The target is a HAD-superfamily subfamily IIA hydrolase-like protein from Alteromonadales.

Target sequence: MKIINGLKDIINDFDTFILDQWGVLHNGGEAFPEAIQALQFLKEHNKKVVILSNSGNTGKFSHTRLQDSGISRALYLDVLTSGEHMRHNFNSGKFKALGKNALFFSWDEDASVLEDCGLTESAIQDASFILCCGVARGDLSHYTNDLKLAYQRNLELVVSNPDLVAMNPDGSLKICPGSIAKAYQEMGGIVHWHGKPQSDIYKMCNELVGGWDRAIAVGDSLEHDIAGANGASISSLFITSGIHSTEISDQKSIVNLCNTFSVKPSYCTDWFKD

Starting binder, the first reference: MQEFLDLFKSWNPVQKAAFVSLFRARYQRLLKKLANGDAESDEEEETDREFVDLYDEVFEIAERDAQ

In silico complex, binder last:
């Protein structure tokens, strides 16, 4: 692992930059000024930029969110979400053998994913698989009976978002689709995961850019961004100012964290900057 | 509370470490907020205290499992 001062130190070594959104480009509000400058620097050097996010949302929603944060569509080639990763897998035929009748877990009455994927919502007795995109009830116990019945019927589970928990606007914790999927997997069920760190989402990034010679993934999550890069055999730039920042004081503490997460960054720096 | 703790106990060490990292800064802010009495309502204070209590227990579980 090599500490760098910014993108200038590595700009000539990579043709493609795969960027995390949260903690790298913004933290829910306006984009960091340093991130805007870094994106402009990458554009000036003719680099391919893909934004890669573990969101269950569509690419269209994510483009709007990026624009609202001040990131112009001209600064990146595309955004890829775990939700779009899953939609791609349905539409490319990867899940053809699962059939079209889904036991559907969603946040609200958002059924747009069913239409996008050519699926029909069905009750457990008629379903051919589980589609897990949200958690309308706040805890896992509401799903236990359905998971047991699905397991008995050898139904497989497709999950759009690997996150286990998230924060509600009021500050309370909520479980996410990844928690349901994990519970099913622990029962012995077959689960199809999407998003980082799955290697095939990086294959999608490669296709989006028309093939790279050398790519680097940039992110603040050891579990997702650095592990994803390691699993895809591409270089990585670990941003130390993000979710691990309160545990980082020196290079030794970075190495200790990387050992805890069983990952090896290629580079690290404090912020995404030129 | 207990259902989330049971879920957390089922996580592998990497998942536990990720949760601890993700929420440490919020935990520290909420401890200071509660000490200063800065909640805007009784409901907000209860939510803040529930998170603090949960994080305390989560961290204790993670330390115990590391032994």
């Amino acid at each position: 692992m090599k500490i760098i001062n910014g993108l200038k130190d590595i700009i000539n070594d990579f043709d493609t930059f795969i960027l995390d959104q949260w903690g790298v480009l913004h933290n829910g509000g306006e984009a960091f000024p340093e991130a805007i400058q870094a994106l402009q620097f990458l554009k000036e050097h003719n680099k391919k930029v893909v934004i890669l996010s573990n969101s269950g949302n569509t690419g269209k929603f994510s483009h709007t969110r990026l624009q609202d944060s001040g990131i112009s569509r001209a600064l990146y080639l595309d955004v890829l979400t775990s939700g779009e990763h899953m939609r791609h897998n349905f539409n490319s035929g990867k899940f053809k053998a699962l059939g079209k009748n889904a036991l559907f877990f969603s946040w609200d009455e958002d059924a747009s994913v069913l239409e996008d994927c050519g699926l029909t919502e069905s009750a457990i007795q008629d379903a051919s698989f589980i589609l897990c995109c949200g958690v309308a009830r706040g805890d896992l116990s509401h799903y236990t009976n359905d998971l047991k019945l699905a397991y008995q019927r050898n139904l497989e589970l497709v999950v759009s978002n690997p996150d286990l928990v998230a924060m509600n606007p009021d500050g309370s914790l909520k479980i996410c689709p990844g928690s349901i999927a994990k519970a099913y997997q622990e029962m012995g069920g077959i689960v199809h995961w999407h998003g980082k760190p799955q290697s095939d989402i990086y294959k999608m990034c490669n296709e989006l850019v028309g093939g790279w010679d050398r790519a680097i993934a940039v992110g603040d999550s050891l579990e997702h961004d650095i592990a994803g890069a390691n699993g895809a055999s591409i270089s990585s730039l670990f941003i130390t100012s993000g979710i691990h920042s309160t545990e980082i004081s020196d290079q030794k503490s970075i190495v200790n964290l990387c050992n805890t997460f069983s990952v090896k960054p290629s580079y690290c720096t404090d912020w995404f900057k030129d | 509370m207990q259902e989330f703790l049971d879920l957390f106990k089922s996580w592998n060490p990497v998942q536990k470490a990720a949760f601890v990292s993700l929420f440490r800064a919020r935990y520290q802010r909420l401890l200071k907020k509660l000490a200063n009495g800065d909640a805007e309502s009784d409901e907000e204070e209860e939510t803040d205290r529930e998170f603090v209590d949960l994080y305390d227990e989560v961290f204790e579980i993670a330390e115990r499992d590391a032994q």

All structures and binding outcomes here are computed predictions, untested by experiment.

## Mutant 1

Ser10→Thr with Trp11→Phe in the binder is computed to be unfavorable. In the reference, the Ser10 backbone hydrogen-bonds to target Lys182, while the loop residue Trp11 rests against target Leu164, Val165 and Lys182. A smaller ring may cover this patch less well, but the mutant cannot be placed reliably.

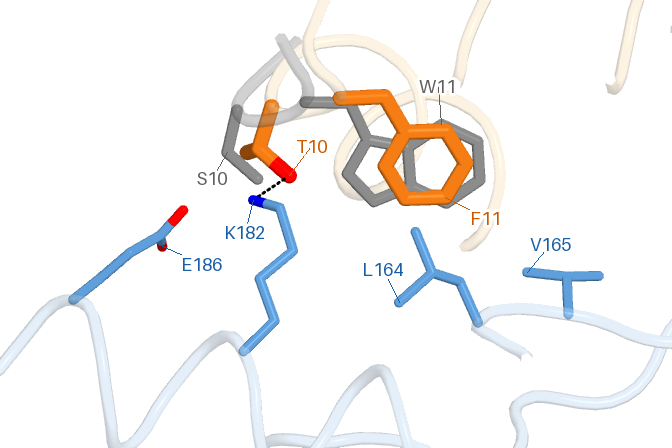
Ser10→Thr and Trp11→Phe near target Leu164, Val165 and Lys182, with old side chains gray, new ones orange and target residues blue. Dashes in these pictures mark polar contacts in a single prediction; the text goes by what most predictions agree on, which may be fewer bonds.

## Mutant 2

Phe4→Ala and Phe19→Leu are predicted to diminish binding sharply. The original rings reach from helices 1 and 2 onto target Val165 and Leu173. No dependable pose emerges, though shrinking both plausibly strips cover from this hydrophobic surface.

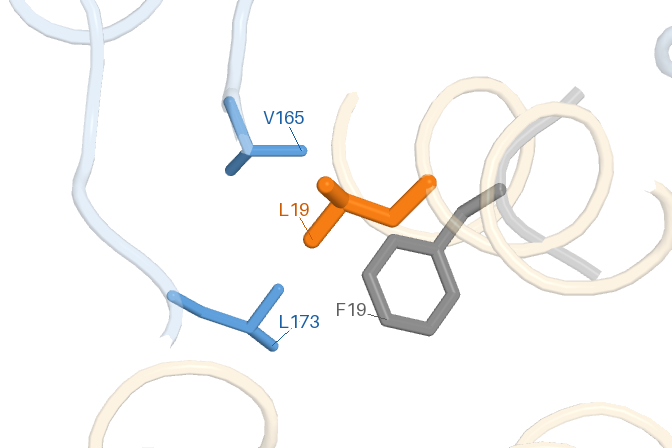
Phe19→Leu beside target Val165 and Leu173.

## Mutant 3

Together, Ser10→Pro, Ser21→Ala and Phe51→Leu are computed to be strongly unfavorable. Alanine lacks the hydroxyl of binder Ser21, which hydrogen-bonds to target His244 and Glu247. Proline may distort the end of helix 1, and leucine replaces a ring lying against target Leu173. The resulting geometry is uncertain.

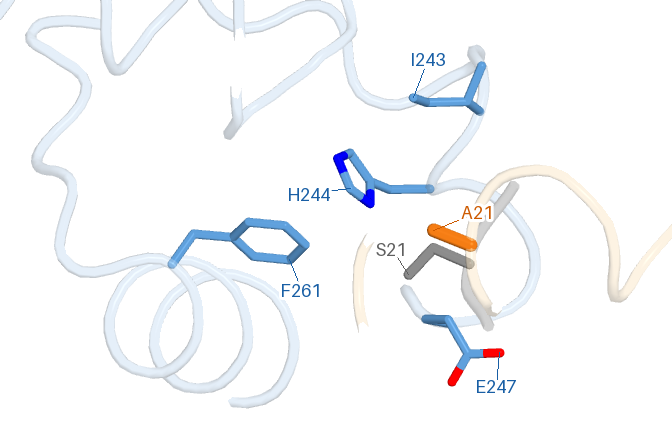
Ser21→Ala near target His244 and Glu247.

## Mutant 4

Ser21→Leu, Leu22→Lys and Phe23→Leu are predicted to diminish binding greatly. These helix 2 substitutions remove the serine hydroxyl, put a charge where leucine meets target Ile243, and alter the side chain facing target Met167 and Leu173. Their effects cannot be separated, and the modelled complex is unreliable.

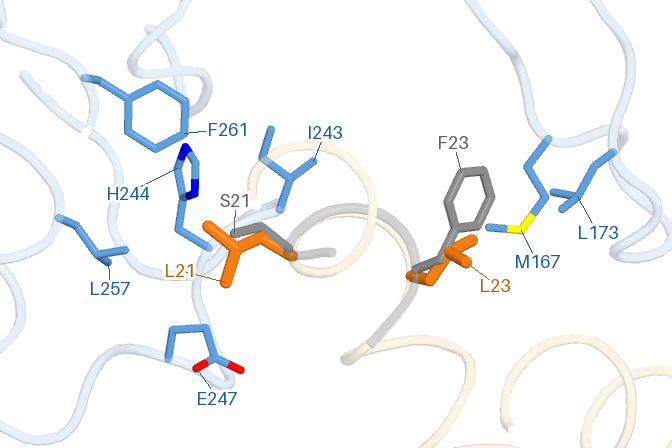
Ser21→Leu and Phe23→Leu with target Met167, Leu173, His244 and Glu247.

## Mutant 5

Pairing Gln15→Trp with Arg26→Leu is computed to be highly unfavorable. Binder Gln15 lies against target Leu164 and Lys182, where tryptophan may be too bulky. Binder Arg26 touches target Met167 and hydrogen-bonds to the backbone of target Gly171, which a leucine side chain cannot do. Both explanations are inferred from the reference alone.

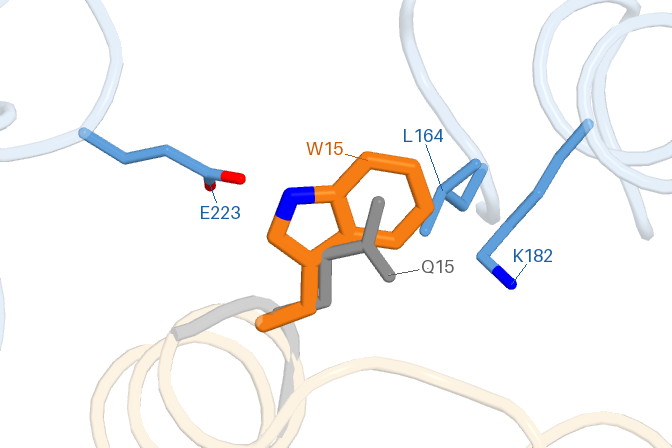
Gln15→Trp, overlaid on the reference pose, near target Leu164, Lys182 and Glu223.

## Mutant 6

Ala17→Val, Ala18→Leu and Leu22→Tyr are predicted to diminish binding severely. In the reference, the alanines sit against target Phe261 and the leucine against target Ile243. Every replacement is larger, so crowding along helix 2 is plausible, although no trustworthy pose confirms it.

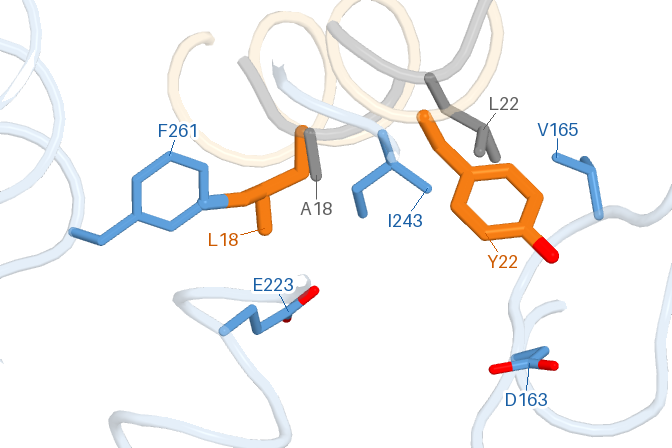
Ala18→Leu and Leu22→Tyr near target Glu223, Ile243 and Phe261.

## Mutant 7

The combination of Trp11→Phe and Thr47→Glu is computed to be unfavorable. Binder Thr47, in helix 3, only grazes target Asp170, Gly171 and Ser172. Glutamate might repel that aspartate while the smaller loop ring loses packing, but the mutant's placement is unresolved.

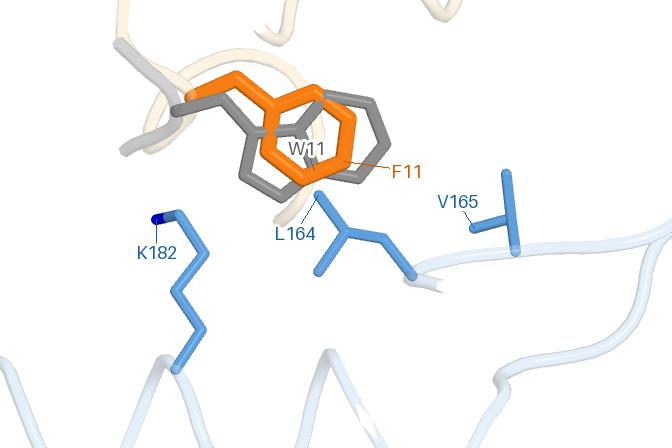
Trp11→Phe beside target Leu164, Val165 and Lys182.

## Mutant 8

Ser10→Ala, Ser21→Lys and Thr47→Ile are computed to be very unfavorable. Although lysine could complement target Glu247 in charge, it may not fit where binder Ser21 nestles against target His244. Without a reliable pose, and with other substitutions present, this remains tentative.

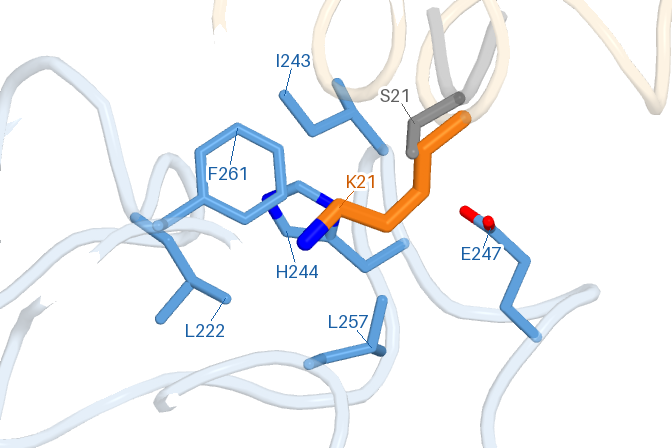
Ser21→Lys, overlaid on the reference pose, near target Ile243, His244 and Glu247.

## Mutant 9

Trp11→Phe plus Arg26→Asn is predicted to diminish binding steeply. The new contacts are uncertain, but asparagine is probably too short to reach target Met167 and Gly171 as arginine does. The drop exceeds those of the earlier Phe11 mutants, suggesting that binder Arg26 matters.

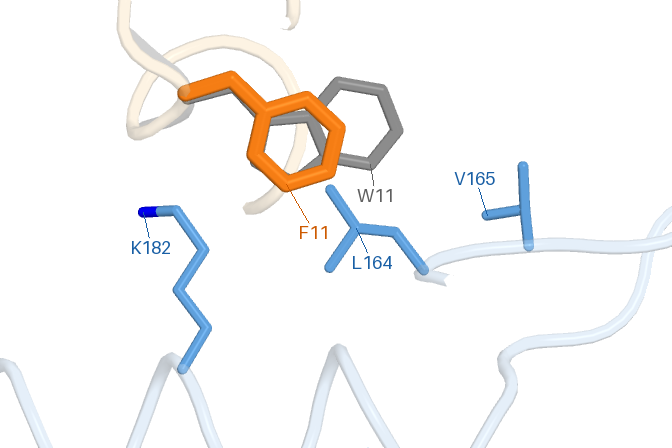
Trp11→Phe, overlaid on the reference pose, with target Leu164, Val165 and Lys182.

## Mutant 10

As a set, Ser10→Ala, Leu22→Gln and Arg24→Glu are computed to be strongly unfavorable. Binder Arg24 leans on target Thr246 and forms a salt bridge with target Glu247, so reversing its charge probably brings repulsion. Glutamine also offers target Ile243 a more polar partner. No credible pose is available to check either idea.

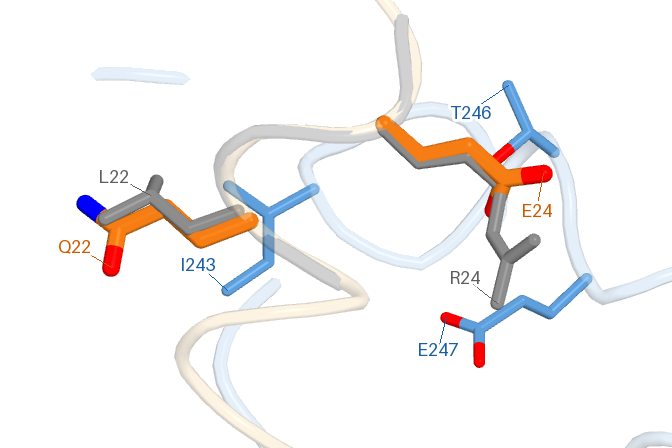
Leu22→Gln and Arg24→Glu, overlaid on the reference pose, near target Ile243, Thr246 and Glu247.

## Mutant 11

Ala17→Leu, Ser21→Asn and Phe23→Tyr are predicted to diminish binding greatly. Judging from the reference, they add bulk at target Phe261, change the hydrogen-bonding group facing target His244 and Glu247, and bring a hydroxyl toward nonpolar target Met167 and Leu173. Any could contribute, and the mutant's own arrangement is unclear.

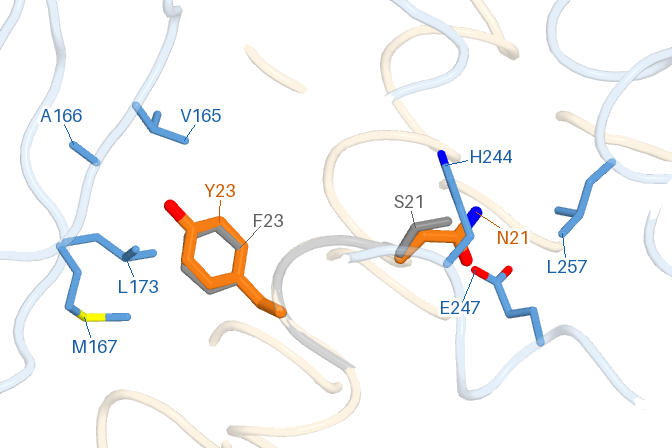
Ser21→Asn and Phe23→Tyr, overlaid on the reference pose, with target Met167, Leu173, His244 and Glu247.

## Mutant 12

Phe4→Tyr, Ala18→Ser and Phe51→Tyr are predicted to boost binding greatly, and this mutant becomes the reference. Each adds a hydroxyl to an otherwise unchanged side chain. Binder Tyr4 retains the contacts with target Val165 and Leu173, extends to Lys174 and Ile175, and hydrogen-bonds to the target backbone at Leu173 and Lys174. Binder Tyr51 also bonds to the backbone of target Leu173 and adds packing against Ser172.

Binder Ser18 trades contact with target Phe261 for a hydrogen bond to target Glu223, while binder Phe19 loses touch with target Leu173. The gain probably comes from satisfying polar groups with little added bulk, though no single substitution can be credited.

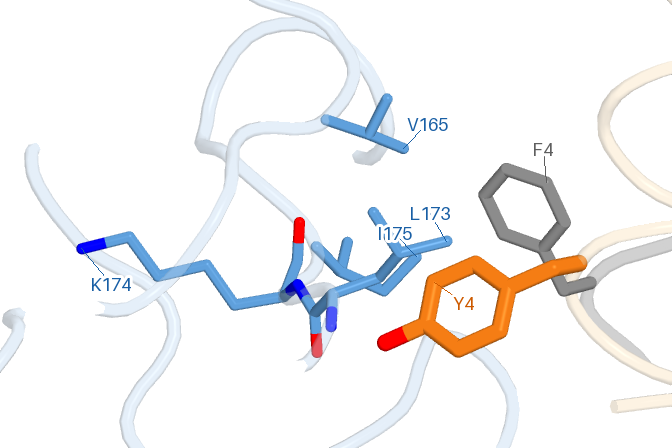
Phe4→Tyr beside target Val165, Leu173, Lys174 and Ile175.

## Mutant 13

Adding Glu3→Gln and Leu22→Met is computed to be favorable, and both are carried forward. Binder Glu3 has no stable partner in the reference, and in the starting design it lies near the like-charged target Asp139. Neutral Gln3 hydrogen-bonds to the target backbone at Gly138 and Leu140 and rests on target Ile175. Binder Met22 only brushes target Ile243, where leucine sits more closely, so glutamine seems the likelier contributor.

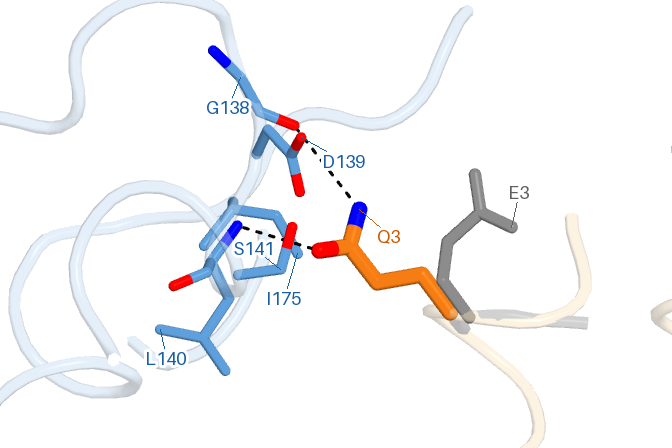
Glu3→Gln near target Gly138, Asp139, Leu140 and Ile175.

## Mutant 14

On its own, Phe23→Val is predicted to boost binding, and it joins the reference. Valine keeps the contact with target Met167 but gives up target Leu173. Elsewhere, binder Phe19 regains target Leu173, binder Ser21 meets target Ile243, and binder Met22 reaches target Val165, while binder Gln15 loses target Lys182. Removing the large ring may let helix 2 settle more snugly.

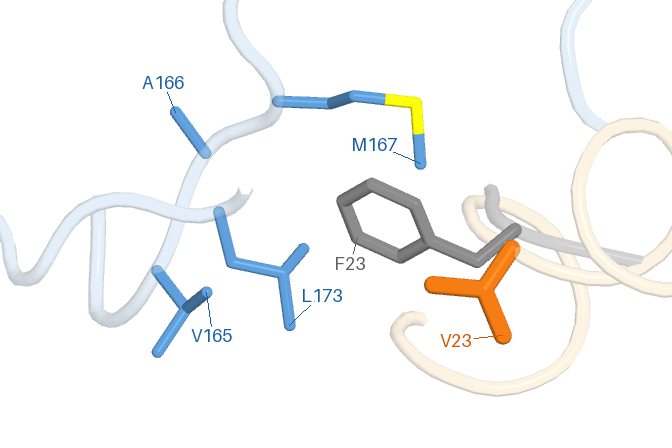
Phe23→Val beside target Val165, Met167 and Leu173.

## Mutant 15

Gln3→Trp with Val14→Asn is computed to be unfavorable. Tryptophan lies against target Asp139 and Ile175 but loses glutamine's hydrogen bonds to the target backbone. Asparagine stays on target Phe261 and bonds to its backbone, yet lacks valine's contact with target Glu223. The new interactions apparently fail to repay those lost.

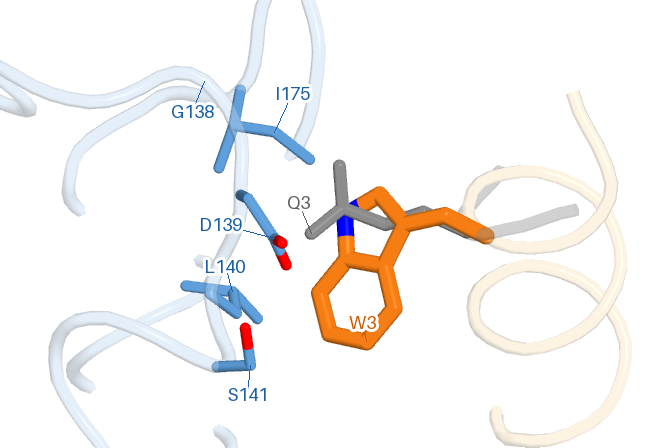
Gln3→Trp near target Gly138, Asp139, Leu140 and Ile175.

## Mutant 16

Gln15→Leu, Ser21→Asn and Arg24→Gln are predicted to diminish binding. Leucine preserves the contact with target Leu164. Asparagine bonds to the target backbone at Gly242 and Ile243, replacing serine's bonds to His244 and Glu247. Binder Gln24 finds no lasting partner, so the salt bridge disappears. Binder Trp11, Val14 and Ala17 also lose target Lys182, Glu223 and Phe261, respectively, suggesting that releasing target Glu247 accompanies a wider shift.

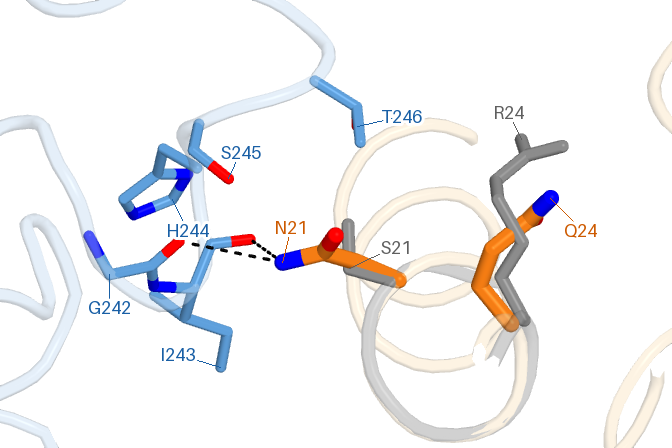
Ser21→Asn and Arg24→Gln near target Gly242, Ile243, His244 and Thr246, with the reference binder overlaid on the mutant's pose.

## Mutant 17

On the current reference, Ser10→Thr and Trp11→Phe are computed to be roughly neutral and are not retained. Threonine hydrogen-bonds to target Lys182, which serine only skims. Phenylalanine keeps target Leu164 and Lys182 but loses Val165, while binder Leu7 gains target Ser179. These changes may cancel out. The same pair is unfavorable in mutant 1, so the improved interface may be more tolerant.

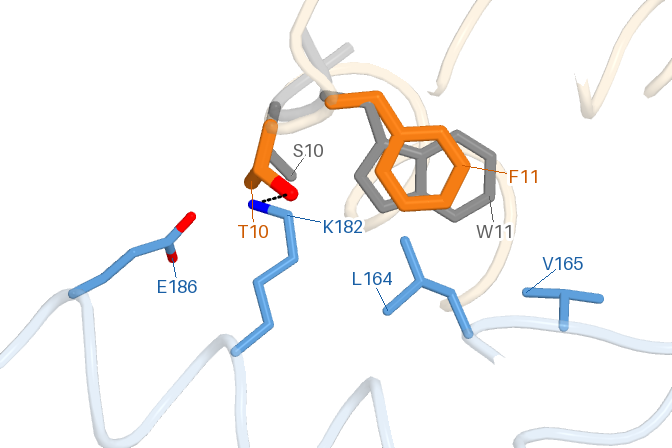
Ser10→Thr and Trp11→Phe with target Leu164, Val165, Lys182 and Glu186.

## Best design and target preferences

Mutant 14 is best overall, with a confidently modelled interface and far better predicted binding than the start. It carries Glu3→Gln, Phe4→Tyr, Ala18→Ser, Leu22→Met, Phe23→Val and Phe51→Tyr.

Final sequence: MQQYLDLFKSWNPVQKASFVSMVRARYQRLLKKLANGDAESDEEEETDREYVDLYDEVFEIAERDAQ

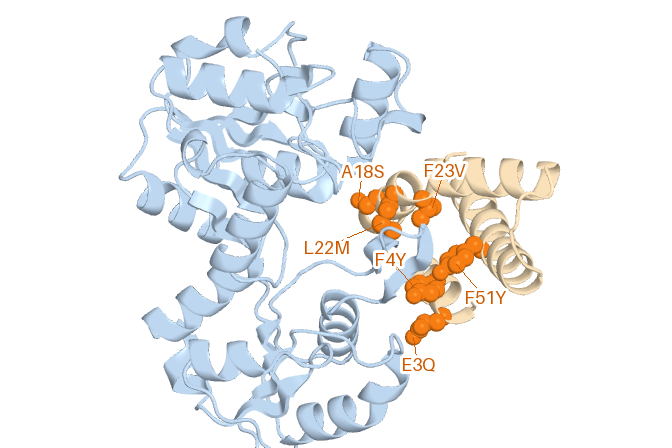
The final complex, with the target pale blue, the binder pale orange and side chains that differ from the start as orange spheres.

The predictions favor hydrophobic cover over target Leu164, Val165, Met167 and Leu173, supported by hydrogen bonds to the target backbone. On the binder, that means tyrosines at 4 and 51, aromatic rings at 11 and 19, neutral glutamine at 3, a nonpolar chain at 22 and compact valine at 23. They also favor small polar residues at binder positions 18, for target Glu223, and 21, for target His244 and Glu247. Binder Val14 and Ala17 fit against target Phe261, binder Arg24 pairs with target Glu247, and binder Arg26 reaches target Met167 and Gly171.

Binder changes to avoid, inferred from combined substitutions, include bulk at 17, 18 or 21, tryptophan at 3 or 15, lysine or glutamine at 22, shrinking both rings at 4 and 19, and replacing the arginine at 24 or 26.